Reshaping a nanobody against a Rhodococcus STAS domain

A glutamate projects from a helix of the target, a STAS domain-containing protein from an unclassified Rhodococcus, and offers a negative charge beside a hydrophobic patch. The binder is a nanobody, numbered sequentially along its chain. All structures and outcomes here come from computation, and none is measured.

Target sequence: MTSHTPSTDQLPISFTIDAPVTGSPTLTVHGDVDLVTAFEFETALRHRLAVSALVLDLGGVEFFSSAGVTAIENALAESPHAIDSVIAPSMRVRRTLGVLELDRLVPITVGE

Starting nanobody: EVQLVESGGGLVQAGGSLRLSCVASGIDISYRMMAWYRQPPGNERDWVATIRLKRLFYADSVKGRFTVSRDNAKNTLYLQMNSLEPEDTATYYCWDRRSRIWGQGTLVTVSS

Modelled complex:
């Protein structure tokens, strides 16, 4: 069995942060949120929510399961900071049960 | 408008018990992520417990001693505090994550 370390552009999930002069930073999710990636997603959320509110950008996410909702619940449970809004994922994903449940938890907005 | 009113605080001997109540109006708490926080004298607010649907979350310092619950018919959140220690002395606040509304707080003093 040959092991290797894939490059960052091959990771199943990754994140970027954009911290504007005013307002909450935006955490952008690259990749899909499922059972395999949920722990790394939750970890990123916990780290950012420990210090500030954030906007969560799911606009490029093409799969978002209930594991993603659970990850968000876990990260929010102990944090006084909010997710100010979630930028909605693609149209196909937006109507899934996972995203509908998410709307009960945090505000969702539609990006352009 | 959303209002959260805490009650049940008071002076109690170490080892004793208290139950705090948070009566909500202007929202239905059944689906809300609700939390208890506490602010010890001269310190910042610390997270204590969170409830959403059937999921319960606790700070390590209170696990096994405190229980968060709710009565949906009374629209009331509870915090049962057992085996109280002087370190539990604080003003206790309930909090609704979605509205970001805090209650006024109820003071708990635990004497040794």
């Amino acid at each position: 069995m040959t092991s290797h370390t894939p490059s960052t552009d091959q990771l199943p999930i990754s994140f970027t942060i954009d911290a504007p002069v005013t307002g909450s930073p935006t955490l952008t999710v690259h990749g899909d949120v499922d059972l395999v990636t949920a722990f790394e997603f939750e970890t990123a959320l916990r780290h950012r929510l420990a210090v500030s509110a954030l906007v969560l950008d799911l606009g490029g996410v093409e799969f978002f399961s209930s594991a993603g909702v659970t990850a968000i619940e876990n990260a929010l449970a102990e944090s006084p900071h909010a997710i100010d809004s979630v930028i909605a994922p693609s149209m196909r994903v937006r109507r899934t049960l996972g995203v509908l449940e998410l709307d009960r938890l945090v505000p969702i907005t539609v990006g352009e | 408008e959303v209002q959260l009113v805490e009650s049940g605080g008071g002076l109690v001997q170490a080892g004793g018990s208290l139950r705090l109540s948070c009566v909500a109006s202007g929202i239905d708490i059944s689906y809300r992520m609700m939390a208890w926080y506490r602010q010890p004298p001269g310190n910042e607010r610390d997270w204590v417990a969170t409830i959403r649907l059937k999921r319960l979350f606790y700070a390590d310092s209170v696990k096994g001693r405190f229980t968060v619950s709710r009565d949906n018919a009374k629209n009331t959140l509870y915090l049962q505090m057992n085996s109280l220690e002087p370190e539990d002395t604080a003003t206790y606040y309930c909090w609704d994550r979605r509205s970001r509304i805090w209650g006024q707080g109820t003071l708990v003093t635990v004497s040794s």

That glutamate is Glu73, and the patch includes the target's Leu76, Ala77 and Leu105. Each mutant alters the parent, meaning the best nanobody so far.

After mutating phenylalanine 57 to tryptophan, how well does the nanobody bind? Probably better than before. In CDR2, phenylalanine rests against target Ala77 alone. The larger ring also reaches Glu73, and its NH can donate a hydrogen bond, fitting the new one to Asn74. Binder Arg52 also gains a hydrogen bond to the target's Glu101 backbone. Trp57 stays.

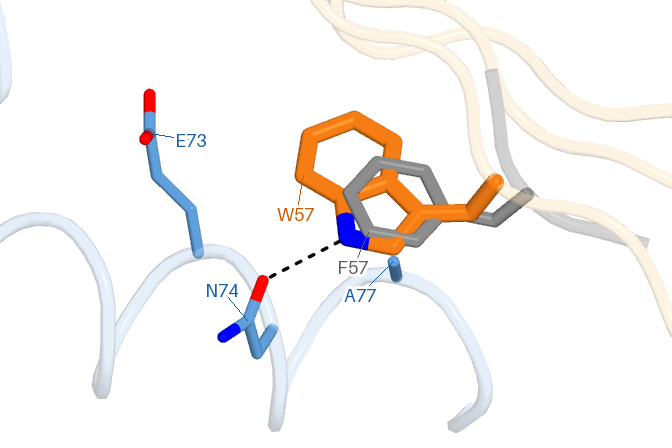
Phenylalanine 57 to tryptophan, with the old side chain gray, the new one orange, and target Glu73, Asn74 and Ala77 blue. Each close-up shows one of several predicted models, with close polar atoms joined by dashes; the text goes by what most predictions agree on, which may be fewer bonds.

Is binding preserved, improved or reduced by arginine 32 to tyrosine together with arginine 52 to tyrosine? Improved, the prediction says. Position 32, in CDR1, has no lasting target contact either way. Position 52, in CDR2, gives up its salt bridge to target Glu73 and its bond to Glu101, and lays a ring against Glu73 and Leu105. This mutant cannot divide the credit, and both mutations are kept.

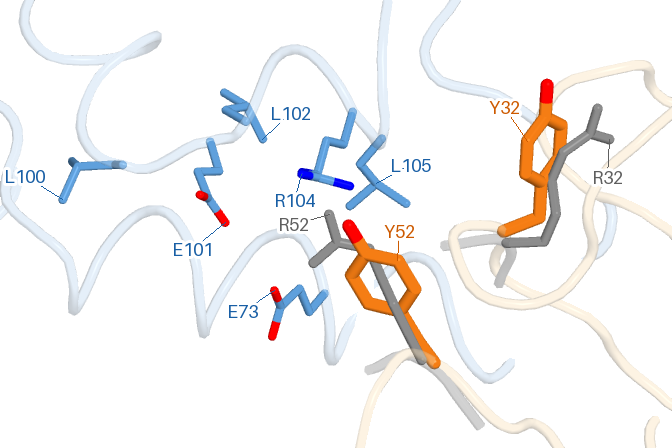
Arginines 32 and 52 to tyrosine, with target Glu73, Glu101 and Leu105.

How does arginine 97 to proline alter the interaction? It is predicted to enhance it. This CDR3 arginine hydrogen-bonds to the target backbone at Leu76, Ser79 and His81, whereas proline merely grazes Ala82. Meanwhile binder Tyr37 gains a backbone bond to target Glu78, and binder Trp95 bonds to Ser79 and meets His81, though binder Trp47 loses packing against Ala77. A compact residue may fit here more easily. Pro97 joins the parent.

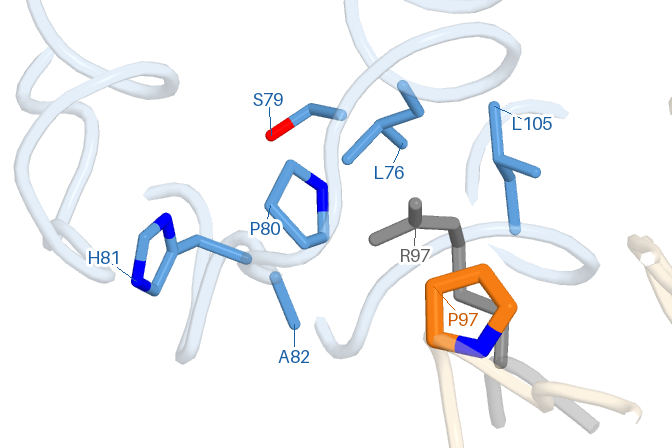
Arginine 97 to proline, with target Leu76, Ser79, His81 and Ala82.

If threonine 50 to serine and arginine 55 to tyrosine were made together, would binding suffer? Yes, it is expected to. In CDR2, Thr50 packs against target Ala77 and bonds to its backbone, while Arg55 engages Glu73 and Asn74. The mutant docks differently, with Tyr55 against target Phe39 and Thr43 and Ser50 just brushing target Ala50. Either loss could be responsible, and neither mutation is kept.

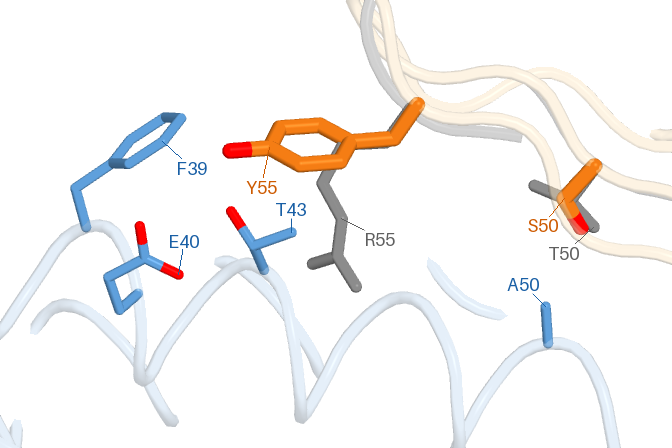
Threonine 50 to serine and arginine 55 to tyrosine, the parent laid onto the new pose, with target Phe39, Thr43 and Ala50.

Does tryptophan 57 to glutamine bring stronger binding than the parent's? No, predicted binding weakens sharply, and no reliable complex emerges. Glutamine can donate hydrogen bonds but lacks the broad face that covers target Glu73 and Ala77, so polarity alone seems insufficient. Trp57 remains.

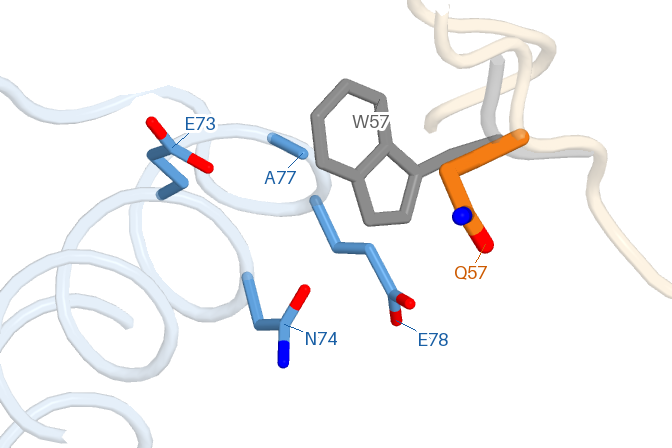
Tryptophan 57 to glutamine, laid onto the parent's pose, with target Glu73, Asn74 and Ala77.

After proline 97 to valine, how well does the nanobody bind? Probably about as well as before. Valine reaches target Leu76, while the Tyr37 and Trp95 contacts that arrived with proline disappear. The changes may offset each other, or compactness may simply matter more than those contacts. The parent keeps proline.

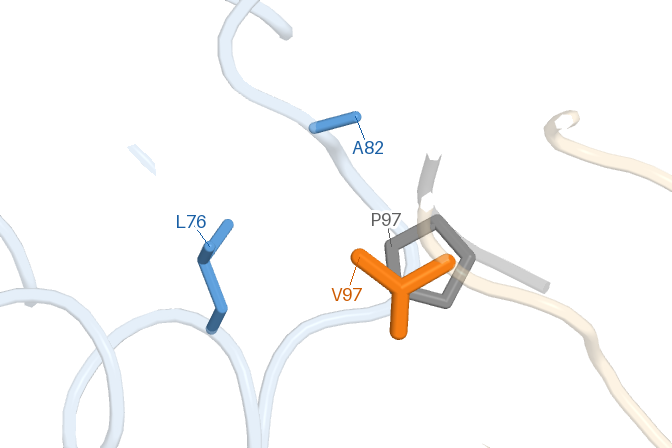
Proline 97 to valine, with target Leu76 and Ala82.

Is binding preserved, improved or reduced following tryptophan 57 to leucine? Greatly reduced, by prediction. Leucine only skims target Ala77 and loses Glu73 and Asn74. Farther off, binder Arg98 trades a bond to the target's Arg104 backbone for packing on Leu105. Hydrophobicity alone apparently cannot replace the large ring, which is retained.

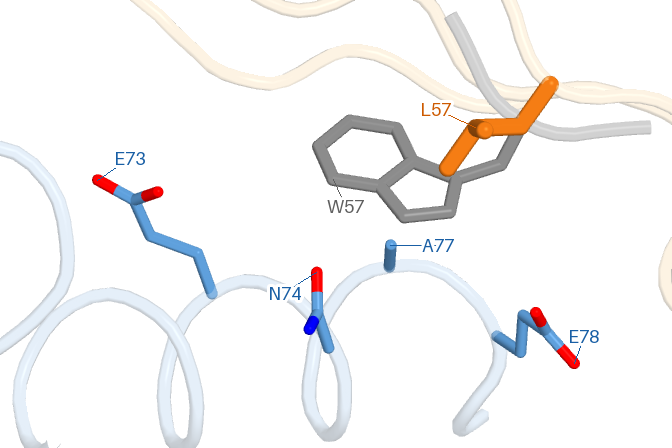
Tryptophan 57 to leucine, with target Glu73, Asn74 and Ala77.

What does tyrosine 52 to phenylalanine do to the interaction? It diminishes it in the model. The ring still lies against target Glu73 and Leu105 and adds Arg104. Binder Arg98 gains target Val106, while binder Tyr37 loses its bond to Glu78. The missing hydroxyl has no identified partner, so the contacts leave this decline unexplained. Tyrosine stays.

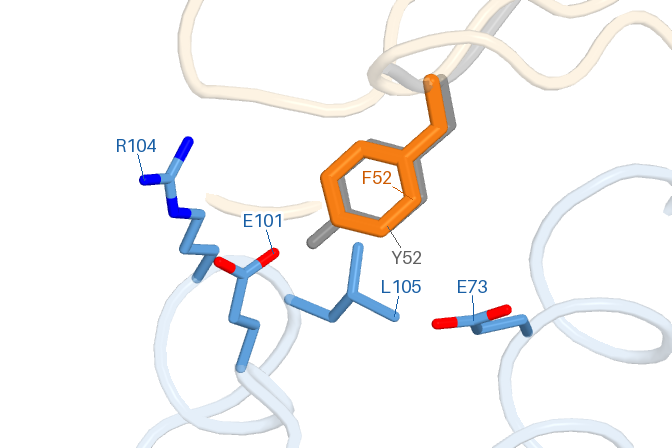
Tyrosine 52 to phenylalanine, with target Glu73, Arg104 and Leu105.

Would binding suffer with both tryptophan 95 to tyrosine and proline 97 to serine? Yes, the prediction is that it would. In CDR3, Tyr95 still meets target Pro80 and bonds to its backbone, but lets go of Ser79 and His81. Ser97 lightly touches Leu76 and Ala82. Thinner coverage of this loop may be the cost, although neither mutation is isolated. Both are dropped.

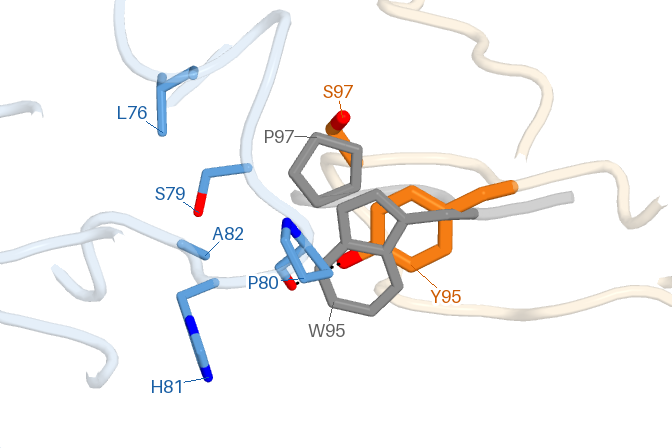
Tryptophan 95 to tyrosine and proline 97 to serine, with target Ser79, Pro80, His81 and Ala82.

Does arginine 55 to tyrosine, by itself, strengthen binding? No, predicted binding falls steeply, with no dependable placement on the target. A neutral ring cannot reproduce arginine's salt bridge to target Glu73, and its hydrogen bond to Asn74 is at risk too. The parent keeps Arg55.

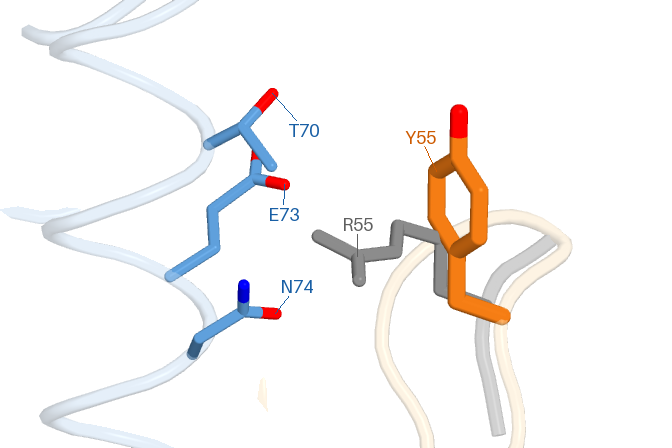
Arginine 55 to tyrosine, laid onto the parent's pose, with target Thr70, Glu73 and Asn74.

How well does the nanobody bind after arginine 98 to leucine? Probably far less well, and its position becomes uncertain. This CDR3 arginine lies against target Arg104 and bonds to the backbone of Asp103 and Arg104. Leucine's side chain has no hydrogen-bond donors, which plausibly explains the loss. It is discarded.

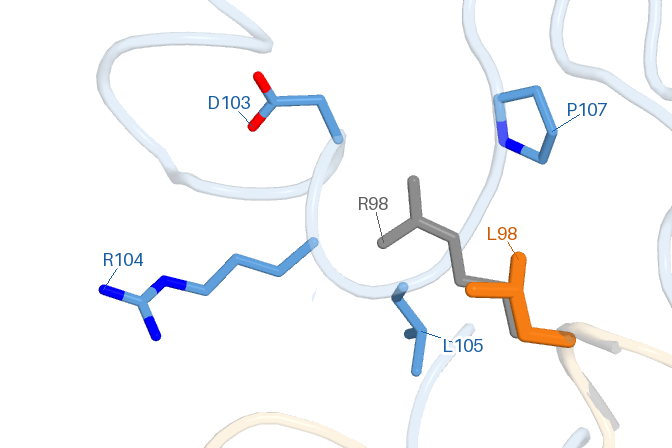
Arginine 98 to leucine, laid onto the parent's pose, with target Asp103, Arg104 and Leu105.

Do tyrosine 52 to tryptophan and arginine 100 to methionine together preserve, improve or reduce binding? They reduce predicted binding severely, leaving no trustworthy complex. The pair enlarges the ring beside target Glu73 and Leu105 and removes the CDR3 charge that pairs with target Asp84. Either might be to blame, and the parent is unchanged.

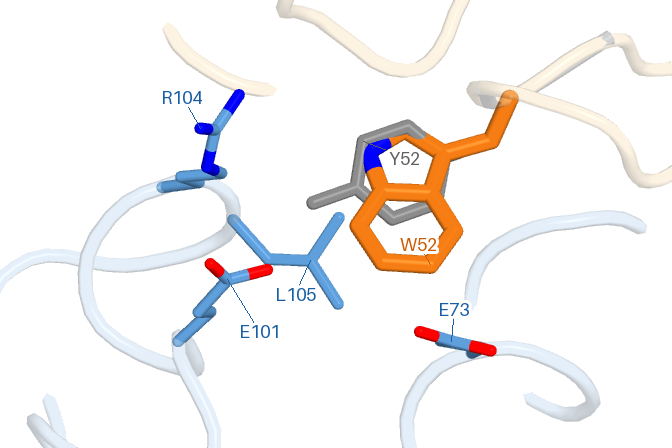
Tyrosine 52 to tryptophan, with the mutant laid onto the parent's pose, beside target Glu73 and Leu105.

How does arginine 100 to leucine affect the interaction? The modelled interaction is diminished. The salt bridge to target Asp84 goes, and packing on Ala82 fades to a light touch. Binder Tyr37 and Trp95 also lose contacts with target Glu78, Ser79 and His81, suggesting that the charge pair steadies this side of the interface. Arg100 stays.

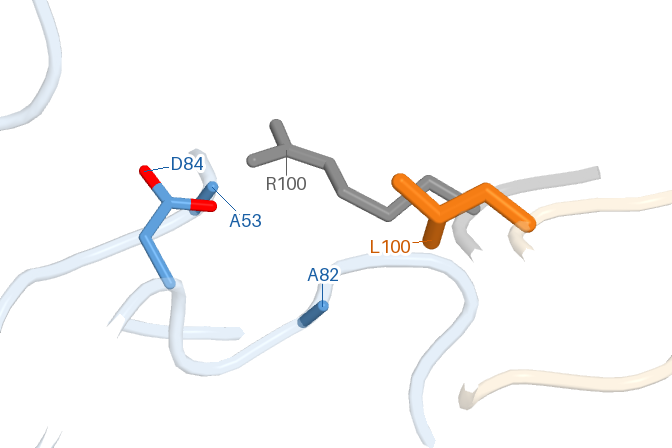
Arginine 100 to leucine, with target Ala82 and Asp84.

If serine 99 to asparagine were made, would binding suffer? No, it is predicted to improve. Neither residue holds a target contact at this CDR3 position. Its neighbor Arg98, however, now spreads across target Leu105, Val106 and Pro107, although the backbone bonds from Arg98 to target Arg104 and from Tyr37 to target Glu78 are lost. The benefit may come indirectly, through loop shape. Asn99 is carried forward.

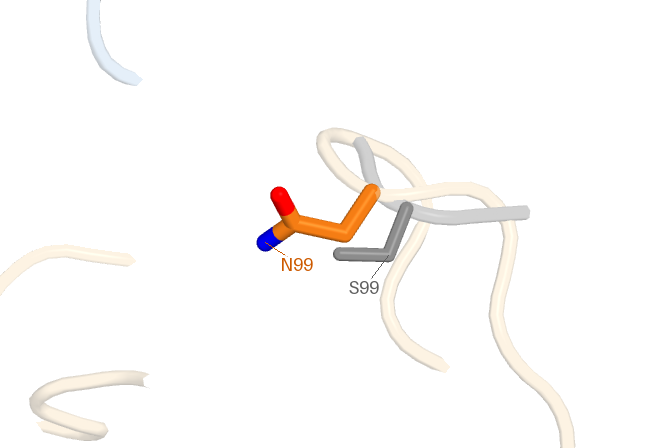
Serine 99 to asparagine, with no target residue near enough to draw.

Does changing tyrosine 52 back to arginine give stronger binding than the parent's? No, computed binding weakens. Arginine restores the salt bridge to target Glu73 and bonds to the backbone at Leu100 and Glu101, while binder Trp95 loses target His81. Extra polar contacts need not win, perhaps because burying a flexible, charged side chain is costly. With Tyr32 unchanged, this supports Tyr52 in its own right, and it stays.

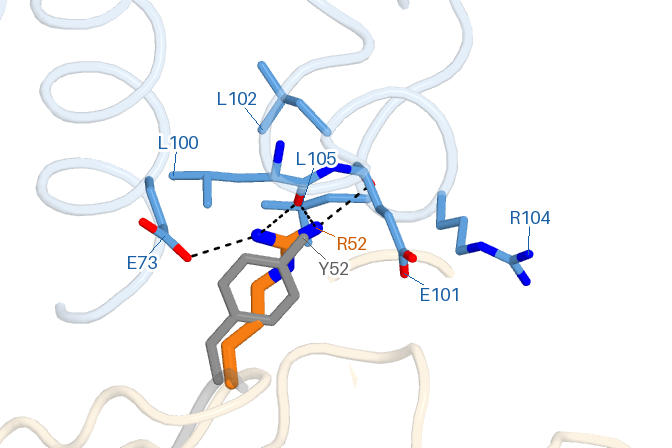
Tyrosine 52 to arginine, with target Glu73, Leu100, Glu101 and Leu105.

After arginine 55 to tryptophan, how well does the nanobody bind? Probably much worse, with no credible docking. Like tyrosine, tryptophan offers a ring and a hydrogen-bond donor but no charge, suggesting that target Glu73 needs a positive partner here. Arg55 is retained.

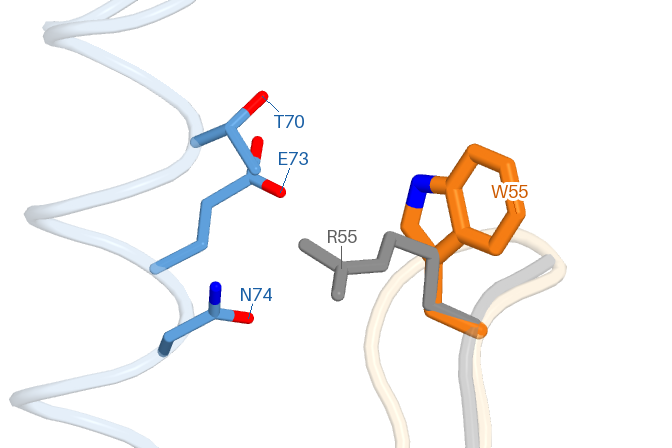
Arginine 55 to tryptophan, laid onto the parent's pose, with target Thr70, Glu73 and Asn74.

Is binding preserved, improved or reduced following methionine 33 to leucine? Heavily reduced in the prediction, which finds no convincing arrangement. This CDR1 methionine nestles among target Glu73, Leu76, Ala77 and Leu105. Leucine is also hydrophobic, but its branched shape may not fit where a slender, flexible chain does. Met33 remains.

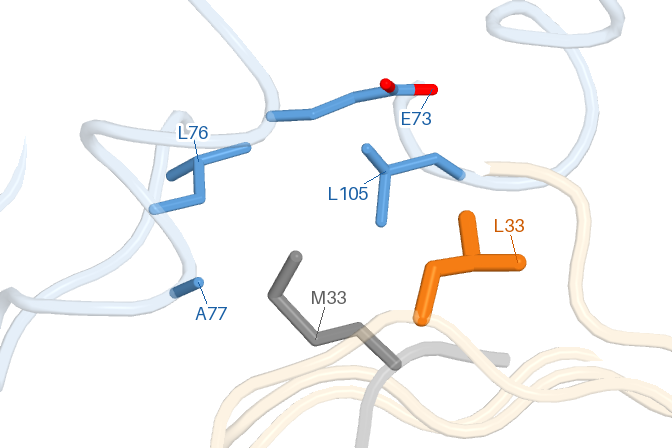
Methionine 33 to leucine, with target Glu73, Leu76, Ala77 and Leu105.

How does tyrosine 52 to tryptophan, on its own, alter the interaction? It is predicted to diminish it drastically, and the binding mode is unresolved. The double ring may be too bulky beside target Glu73 and Leu105. This mutation could alone account for the earlier result with Met100, and it is not kept.

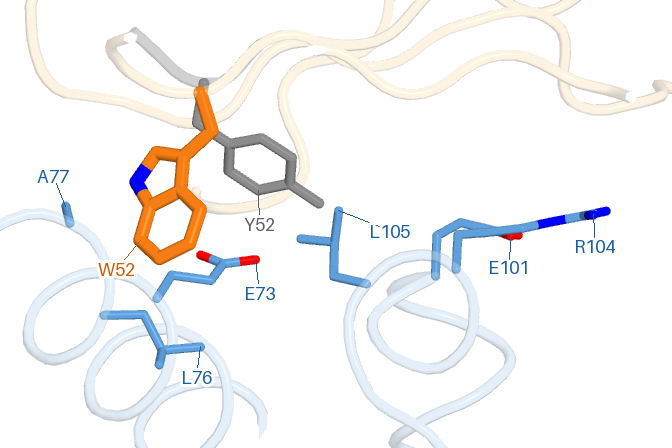
Tyrosine 52 to tryptophan, with target Glu73, Leu76, Ala77 and Leu105.

The best design overall carries Tyr32, Tyr52, Trp57, Pro97 and Asn99. It has a confidently modelled interface and is predicted to bind far better than the start.

Final nanobody: EVQLVESGGGLVQAGGSLRLSCVASGIDISYYMMAWYRQPPGNERDWVATIYLKRLWYADSVKGRFTVSRDNAKNTLYLQMNSLEPEDTATYYCWDPRNRIWGQGTLVTVSS

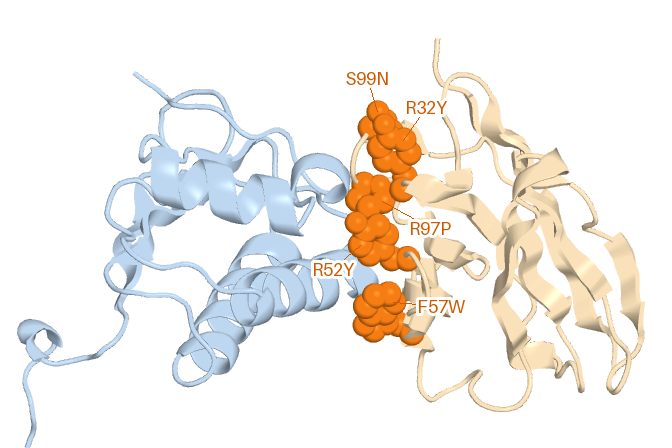
The final complex, with the target pale blue, the binder pale orange, and side chains that differ from the start as orange spheres.

What does this target want? Around its Glu73, Asn74, Ala77 and Leu105, the predictions favor a binder with a positive arginine at 55, a broad tryptophan at 57, an unbranched methionine at 33 and tyrosine at 52. They favor Arg98 against the target's Asp103 to Pro107 and Arg100 opposite its Asp84, with compact proline or valine at 97 and asparagine at 99. Binder Tyr37, Trp47, Thr50 and Trp95 hold the target backbone from Ala77 to Ser79, though none is tested alone. The predictions argue against neutral replacements for the arginines at 55, 98 and 100, shrinking the side chain at 57, enlarging the ring at 52, and assuming that a similar residue will fit equally well.